# Mutating a minibinder against MazF

The target is the mRNA interferase MazF from Halobacteria.

Target sequence: MQVRRGDIVIVDLSPTKGSEQQGTNRPCVVIQNDVGNRNSPTTIIAPFTKQYNPDNTYPFEVEVLASNTSLNQDSVADLSQIRVVDINKGVKTNIGSVPSARMAKIDTAIKTSLGL

Starting binder sequence: SRVKARLREIAEQLQDLGPIESARQIRQLYRENPEELQEIADFVGKSSREARQAKEDMEVLVKAPDISGFSEEDLKLLLTDFFREYAKLKNQ

Predicted complex (target, then binder):
Amino acid sequence: MQVRRGDIVIVDLSPTKGSEQQGTNRPCVVIQNDVGNRNSPTTIIAPFTKQYNPDNTYPFEVEVLASNTSLNQDSVADLSQIRVVDINKGVKTNIGSVPSARMAKIDTAIKTSLGL
Amino acid sequence: SRVKARLREIAEQLQDLGPIESARQIRQLYRENPEELQEIADFVGKSSREARQAKEDMEVLVKAPDISGFSEEDLKLLLTDFFREYAKLKNQ
Repeated sequence: MQVRRGDIVIVDLSPTKGSEQQGTNRPCVVIQNDVGNRNSPTTIIAPFTKQYNPDNTYPFEVEVLASNTSLNQDSVADLSQIRVVDINKGVKTNIGSVPSARMAKIDTAIKTSLGL
Repeated sequence: SRVKARLREIAEQLQDLGPIESARQIRQLYRENPEELQEIADFVGKSSREARQAKEDMEVLVKAPDISGFSEEDLKLLLTDFFREYAKLKNQ
């Protein structure tokens, strides 16, 4: 399976010990660059969540509306919850992509989340 | 209103252009008068979450160093969303 930066993928975020977002069949956005995506068994993702305040999102949250994507509900990409996943073992399917302007907001949110 | 009339003028300028040339022209309008285009974007963004996102995405487009990071399909979506309410007015 190949993934590209900006893809919306379904991932099994298996339980871990801690406060990380978890669950099976979670939609996530791929944020690793495509050189890494082609040349590594792993990629980097941020999960979508429907549990957010649409009137006041955090700087590390980027709203992505269902009407503009393959998501079935309005969601935020949570750039505070980025994770490395195995592509072949962790990524179940590709369901679409995040529009380019939304990815530019995601770029900014990544920098905010990482202090850059 | 004056902002609404200007939005109409811009939509009419772009209506026969493809998404790439439309993006180039609206970016040129921003360079010539950034305050006016920001006022129009603020007006567009008032009505809903979808409209707020359309405003934000237009701001990304006009402030980007170039349009090479936008596919033609993404430009078409962005422009359609930004001018959606105006397109409804044309169907009265």

All structures and effects on binding described here come from computational prediction, not from laboratory measurement.

## F70Q

What happens when Phe70, in a binder loop, becomes glutamine?

Result: F70Q is far inferior by the score, so the starting design remains the incumbent, the best design so far. Phe70 rests against the target's Ser100 and Ala101, whereas the mutant cannot be placed reliably on the target. A flexible, polar amide is probably a poor substitute for the broad nonpolar face of the ring.

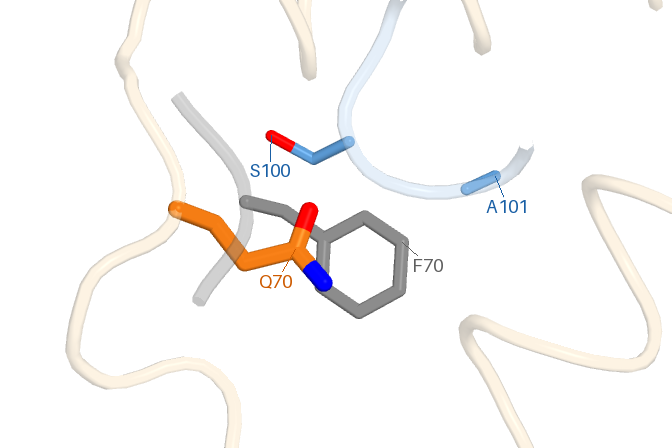
F70Q is shown with the old side chain in gray, the new one in orange, and target residues Ser100 and Ala101 in blue. The close-ups each come from a single predicted structure, whose polar contacts are dashed; the text counts only contacts that most of the models share.

## D57W

How does tryptophan fare in place of Asp57, in the binder's fourth helix?

Result: The D57W mutant is expected to be a much weaker binder and is set aside. Asp57 touches target Ala101 and forms a salt bridge with target Arg102. With tryptophan, no dependable binding arrangement emerges, plausibly because the charge is gone and a bulky ring must fit where a short side chain sat.

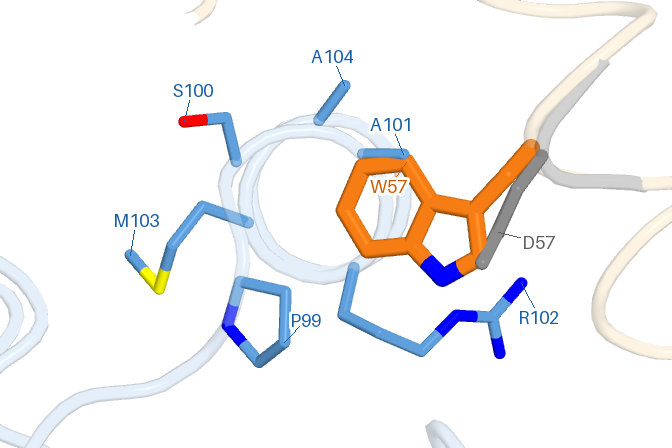
D57W is overlaid on the incumbent's pose, beside target residues Pro99 through Ala104.

## R49S

What does serine do at the position of Arg49, also in the binder's fourth helix?

Result: The modelled interface deteriorates sharply with R49S, and arginine stays. Arg49 forms salt bridges with the target's Glu63 and Asp74, hydrogen bonds to its Tyr52 and lies against its Pro54. Serine offers neither the reach nor the charge, which may explain why the mutant's position on the target is uncertain.

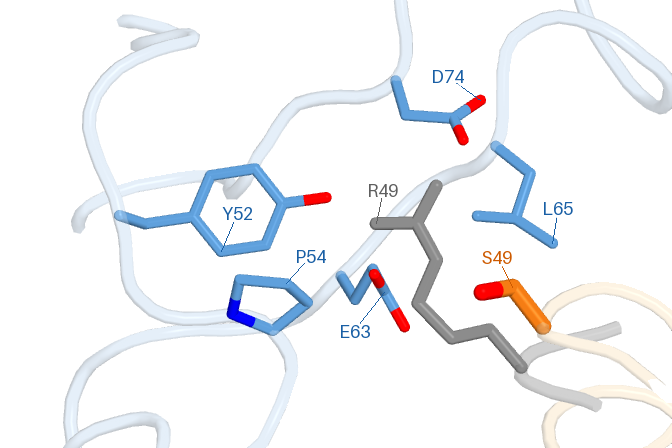
R49S is shown with target Tyr52, Pro54, Glu63, Leu65 and Asp74.

## D81N

What follows when Asp81, in the binder's fifth helix, becomes asparagine?

Result: D81N is superior by the score and becomes the incumbent. The mutation removes a negative charge while preserving the side chain's size and its hydrogen bond to target Asn68. Elsewhere, binder Gln53 gains a hydrogen bond to target Glu63, binder Arg49 loses its bond to target Tyr52, and binder Glu50 comes near the like charge of target Asp74. These mixed changes do not clearly explain the gain.

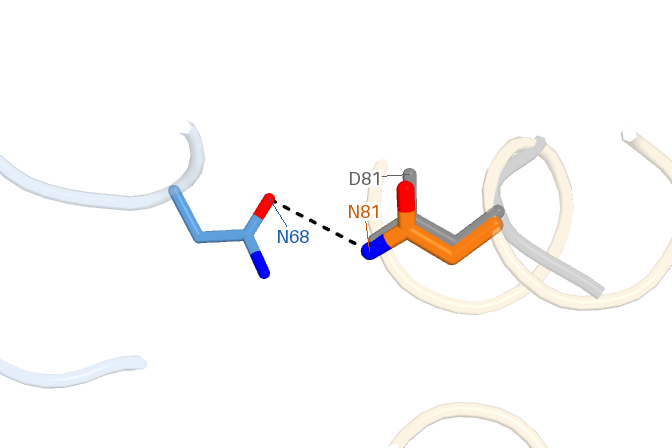
D81N is shown beside target Asn68.

## D57E

How does the design respond when binder Asp57 is lengthened to glutamate?

Result: D57E is far inferior to the incumbent by the score and is dropped. Glutamate keeps the contact with target Ala101 and the salt bridge to target Arg102. Binder Leu77 loses touch with target Asn68, although binder Arg49 regains target Tyr52 and binder Glu50 is no longer close to target Asp74. The contacts hardly account for so large a loss, but charge alone appears insufficient at position 57.

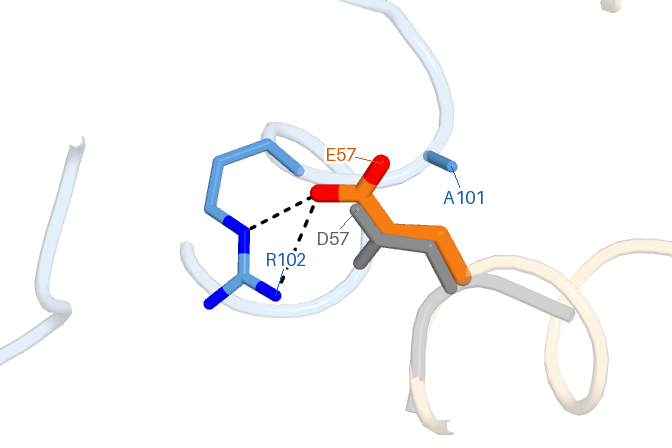
D57E is drawn with target Ala101 and Arg102.

## Q53E

What is the effect of turning Gln53, in the binder's fourth helix, into glutamate?

Result: Q53E is expected to give a weaker binder, so the incumbent stands. Gln53 hydrogen bonds to the backbone and side chain of target Glu63 and leans on target Leu65 and Arg102. Glutamate keeps that packing, adding a salt bridge to Arg102 and hydrogen bonds to target Asn68 and the Leu65 backbone, but it loses the bonds to Glu63. Giving up that partner, which a negative charge would tend to repel, may outweigh the additions.

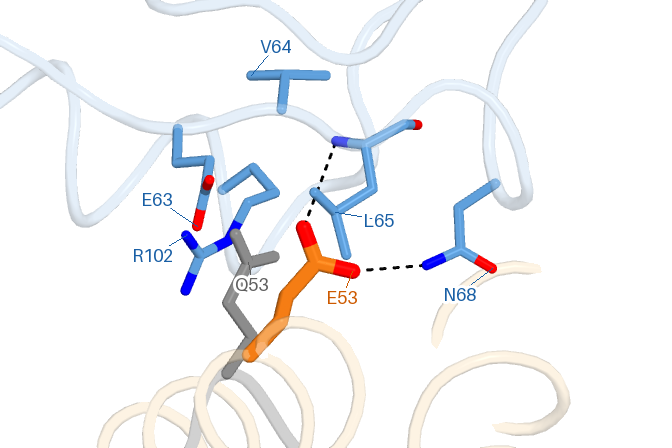
Q53E appears with target Glu63, Val64, Leu65, Asn68 and Arg102.

## L77H

What if histidine replaces Leu77 in the binder's fifth helix?

Result: With L77H the modelled interface deteriorates greatly, and leucine is retained. Leu77 nestles against target Asn68 and Pro99, while histidine makes no consistent contact with the target. The flat, more polar ring probably fits this patch less well than a branched hydrocarbon does.

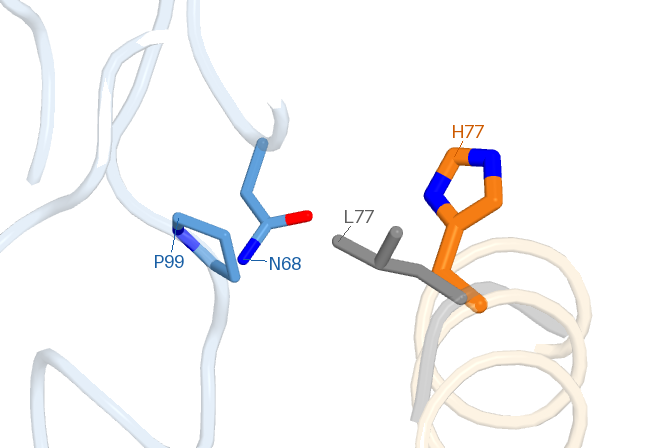
L77H is shown near target Asn68 and Pro99.

## R49D

What comes of reversing the charge of binder Arg49 with aspartate?

Result: R49D is far inferior by the score and is not kept. In the incumbent, Arg49 lies against target Pro54 and pairs with the acidic Glu63 and Asp74 of the target. The mutant has no well-defined docking position. As with serine, length and positive charge are lost, and aspartate would probably be repelled by those acids as well.

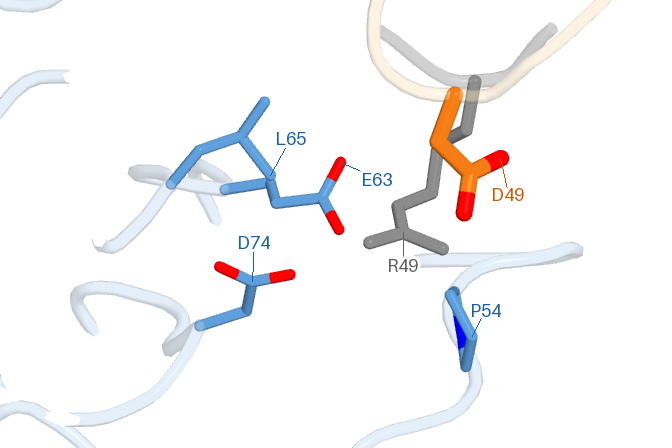
R49D is drawn with target Pro54, Glu63, Leu65 and Asp74.

## V60L

How does leucine compare with Val60 in the binder's fourth helix?

Result: A much weaker binder is expected from V60L, so valine stays. Val60 sits against target Ala101 and Ala104 in the incumbent, but the mutant yields no trustworthy model of the complex. Since leucine is also nonpolar, its greater size or different branching is the likelier cause.

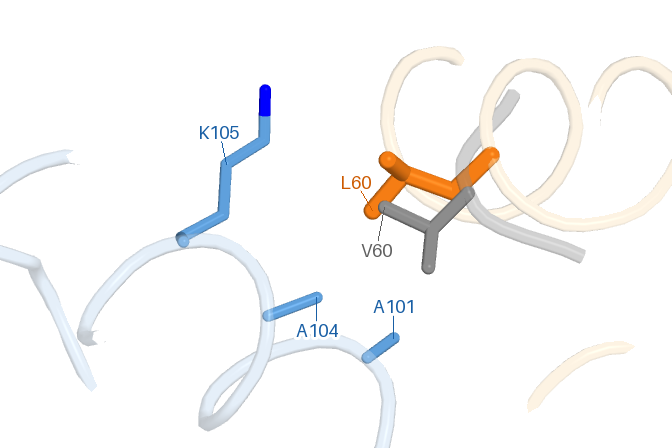
V60L is shown with target Ala101, Ala104 and Lys105.

## V60Y

What happens when binder Val60 becomes tyrosine?

Result: V60Y is far inferior by the score, leaving the incumbent in place. Tyrosine still touches target Ala101 and Ala104, but binder Phe70 loses its contacts with target Ser100 and Ala101. A large side chain can apparently keep its own partners while displacing another residue. Together with V60L, this suggests that position 60 has little spare room.

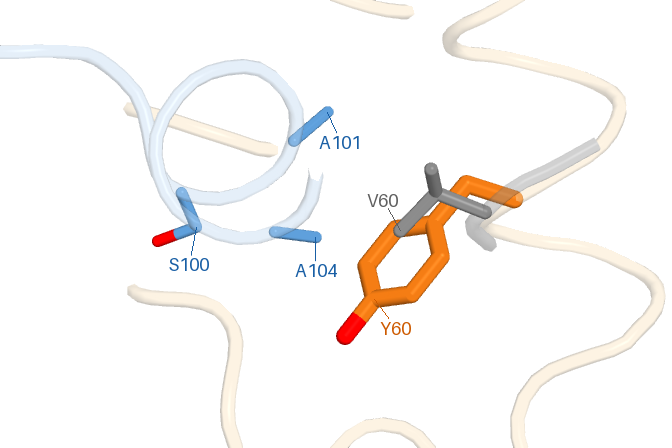
V60Y appears beside target Ser100, Ala101 and Ala104.

## N81I

What does isoleucine do in place of binder Asn81?

Result: The modelled interface deteriorates severely with N81I, and asparagine is kept. Asn81 hydrogen bonds to target Asn68, which an isoleucine side chain cannot do, and the mutant's placement becomes unreliable. Aspartate and asparagine each make that bond, so the position seems to call for a polar group.

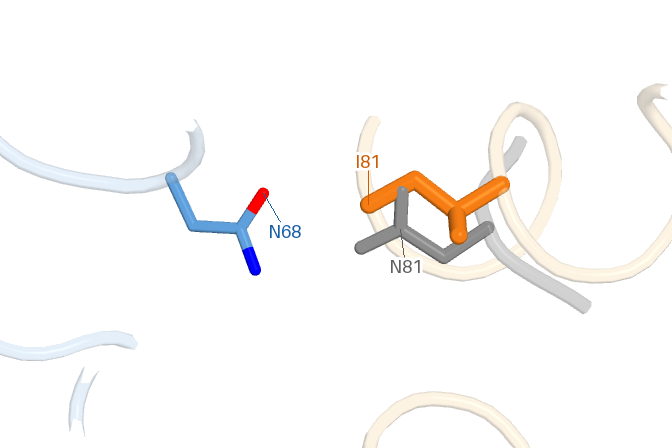
N81I is shown next to target Asn68.

## Q53N

What follows when binder Gln53 is shortened to asparagine?

Result: Q53N is expected to make a much stronger binder, and the new incumbent carries it together with D81N. Asn53 gives up the hydrogen bond to the backbone of target Glu63, keeps the bond to its side chain and gains another to target Arg102, while still lying against Leu65 and Arg102. Binder Glu56 adds a salt bridge to target Lys105, binder Arg49 now touches target Leu65, and binder Val60 trades target Ala104 for Lys105. The shorter neutral amide may link the oppositely charged Glu63 and Arg102 while letting the helix settle more snugly.

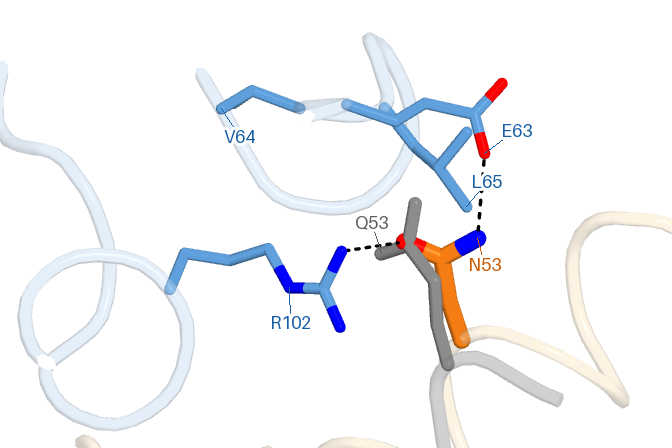
Q53N is drawn with target Glu63, Val64, Leu65 and Arg102.

## L78Q

How does glutamine fare in place of Leu78, in the binder's fifth helix?

Result: L78Q is about level with the incumbent by the score and is not carried forward. Leucine and glutamine alike only graze target Ala101. The position probably lies too far toward the edge of the interface for this change in polarity to matter.

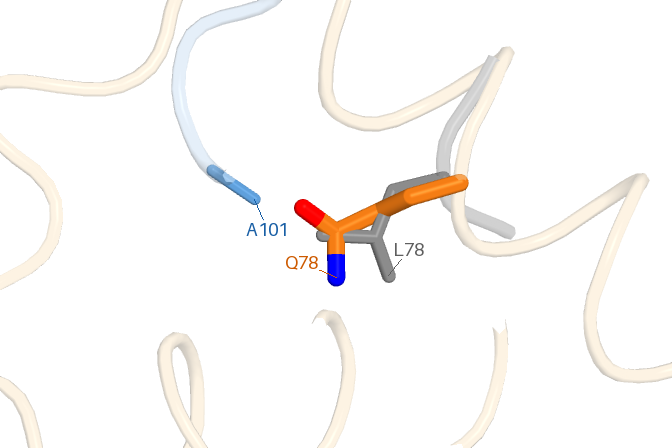
L78Q is shown with target Ala101.

## R49K

What if lysine takes the place of binder Arg49?

Result: R49K is inferior by the score, so arginine remains. Lysine preserves the salt bridge to target Asp74 and the contact with target Leu65, but no longer engages target Glu63 or Pro54. The setback is smaller than those seen earlier with serine and aspartate. Positive charge thus seems to do part of the job, with arginine's broad guanidinium group needed to span the acids.

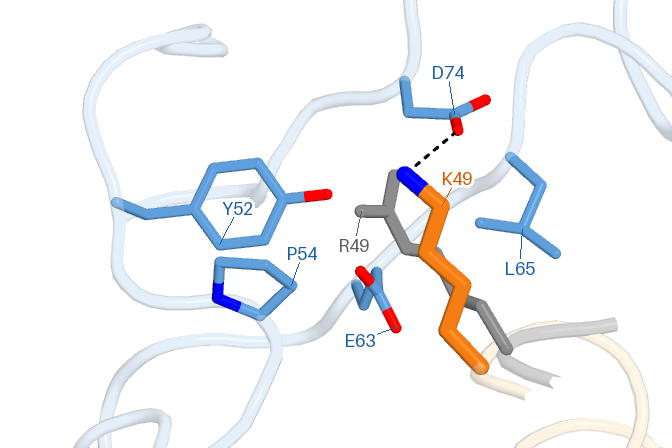
R49K appears with target Tyr52, Pro54, Glu63, Leu65 and Asp74.

## E56Q

What is the effect of changing Glu56, in the binder's fourth helix, to glutamine?

Result: The E56Q mutant is expected to be a far weaker binder and is discarded. Glu56 forms salt bridges with target Arg102 and Lys105. Glutamine reduces these to a hydrogen bond with Arg102 and simple contact with Lys105, and binder Val60 also loses touch with Lys105. Because the side chains are nearly the same shape, the missing charge is the likely cause.

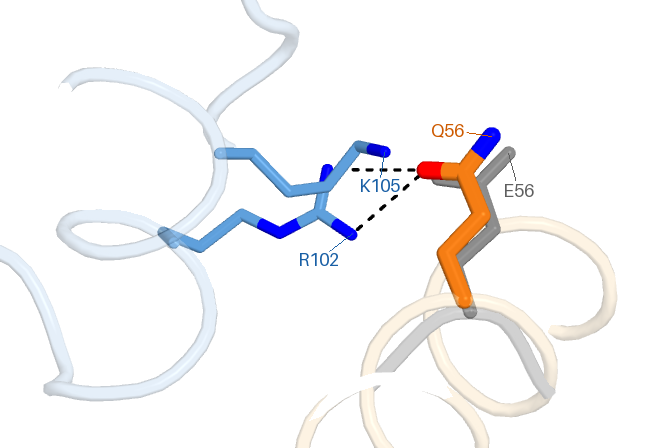
E56Q is shown beside target Arg102 and Lys105.

## D57G

How does the design respond to glycine in place of binder Asp57?

Result: D57G makes the modelled interface deteriorate greatly, and the incumbent holds. Glycine has no side chain to meet target Ala101 or pair with target Arg102, and it may also loosen the helix. No convincing bound arrangement is predicted. With tryptophan and glutamate also faring badly, the position appears to require a short acid.

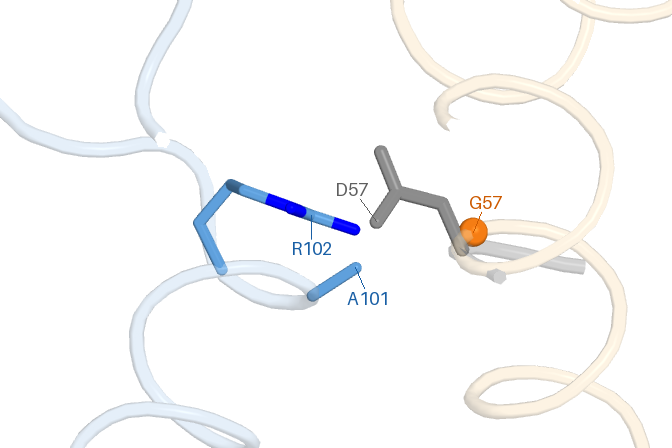
D57G is overlaid on the incumbent's pose, with target Ala101 and Arg102.

## D74F

What happens when the binder's own Asp74, in its fifth helix, becomes phenylalanine?

Result: By the score, D74F is far inferior, and aspartate stays. Binder Asp74 fits against target Pro99 and Ser100 and hydrogen bonds to the backbone and side chain of that serine. How the mutant would sit on the target is unclear, probably because the ring adds bulk and cannot replace those bonds.

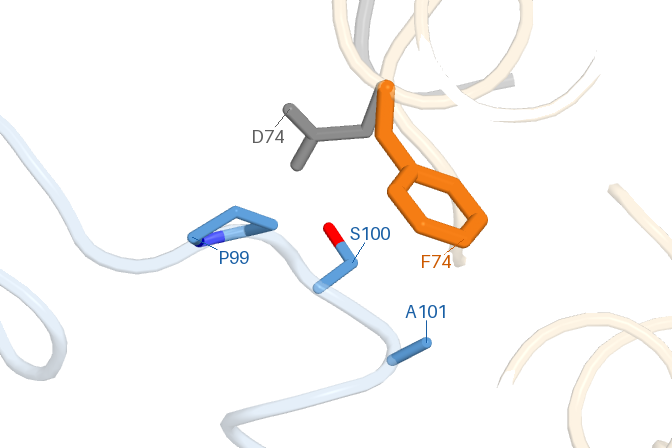
Binder mutation D74F is drawn with target Pro99, Ser100 and Ala101.

## E50D

What comes of shortening Glu50, in the binder's fourth helix, to aspartate?

Result: E50D is expected to produce a much weaker binder and is not adopted. Either acid touches target Leu65, but in the mutant binder Arg49 loses its contact with Leu65 and binder Glu56 loses its salt bridge to target Lys105. Aspartate is shorter and less favorable in helices, so it may alter how this helix meets the target.

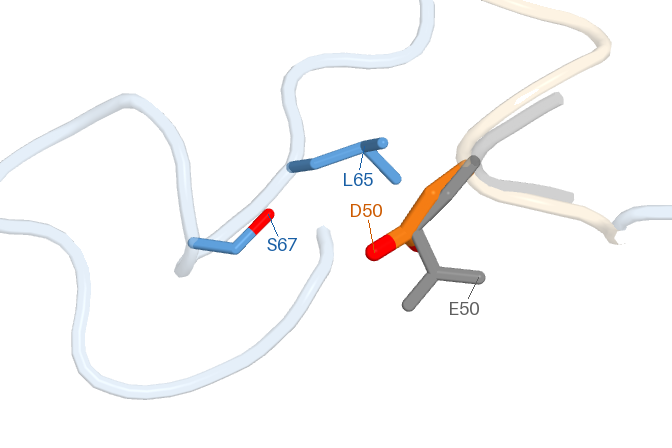
E50D is shown near target Leu65 and Ser67.

## The design with D81N and Q53N

The best design overall carries D81N and Q53N. It is far superior to the starting design by the score, and its interface is predicted with confidence.

Final binder sequence: SRVKARLREIAEQLQDLGPIESARQIRQLYRENPEELQEIADFVGKSSREARNAKEDMEVLVKAPDISGFSEEDLKLLLTNFFREYAKLKNQ

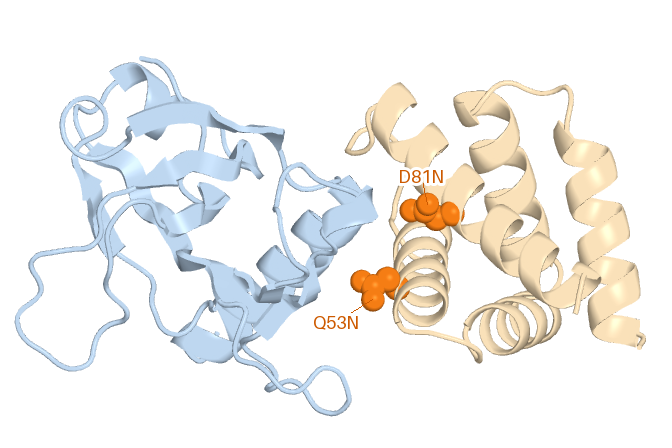
The whole final complex is shown with the target in pale blue, the binder in pale orange, and the side chains changed by D81N and Q53N as orange spheres.

## What does this target want from a binder?

The predictions favor a fourth helix whose charges complement the target's. At one end, binder Arg49 pairs with target Glu63 and Asp74, while binder Arg52, which is not mutated here, pairs with target Asp55 and Glu63. Further along, binder Glu56 meets target Arg102 and Lys105, and the short Asp57 meets Arg102. Between these groups, position 53 does best with asparagine, a compact neutral amide that bonds to target Glu63 and Arg102.

Around these charges, the models favor closely fitted packing: the binder's small Val60 against target Ala101 and Lys105, its aromatic Phe70 against Ser100 and Ala101, its aliphatic Leu77 against Asn68 and Pro99, and its Glu50 against Leu65. Small hydrogen-bonding side chains are preferred at binder positions 74 and 81, with aspartate facing target Ser100 and asparagine facing target Asn68. Binder position 78 tolerates glutamine without benefit.

The predictions argue against removing the charges at binder positions 49, 56 and 57, placing an acid at 53, enlarging 60, making 70 or 77 polar, or putting hydrophobic residues at 74 or 81. They also counsel care with seemingly conservative mutations: D57E, E50D and R49K all preserve charge yet weaken predicted binding, while shortening the amide at position 53 by a single carbon strengthens it greatly.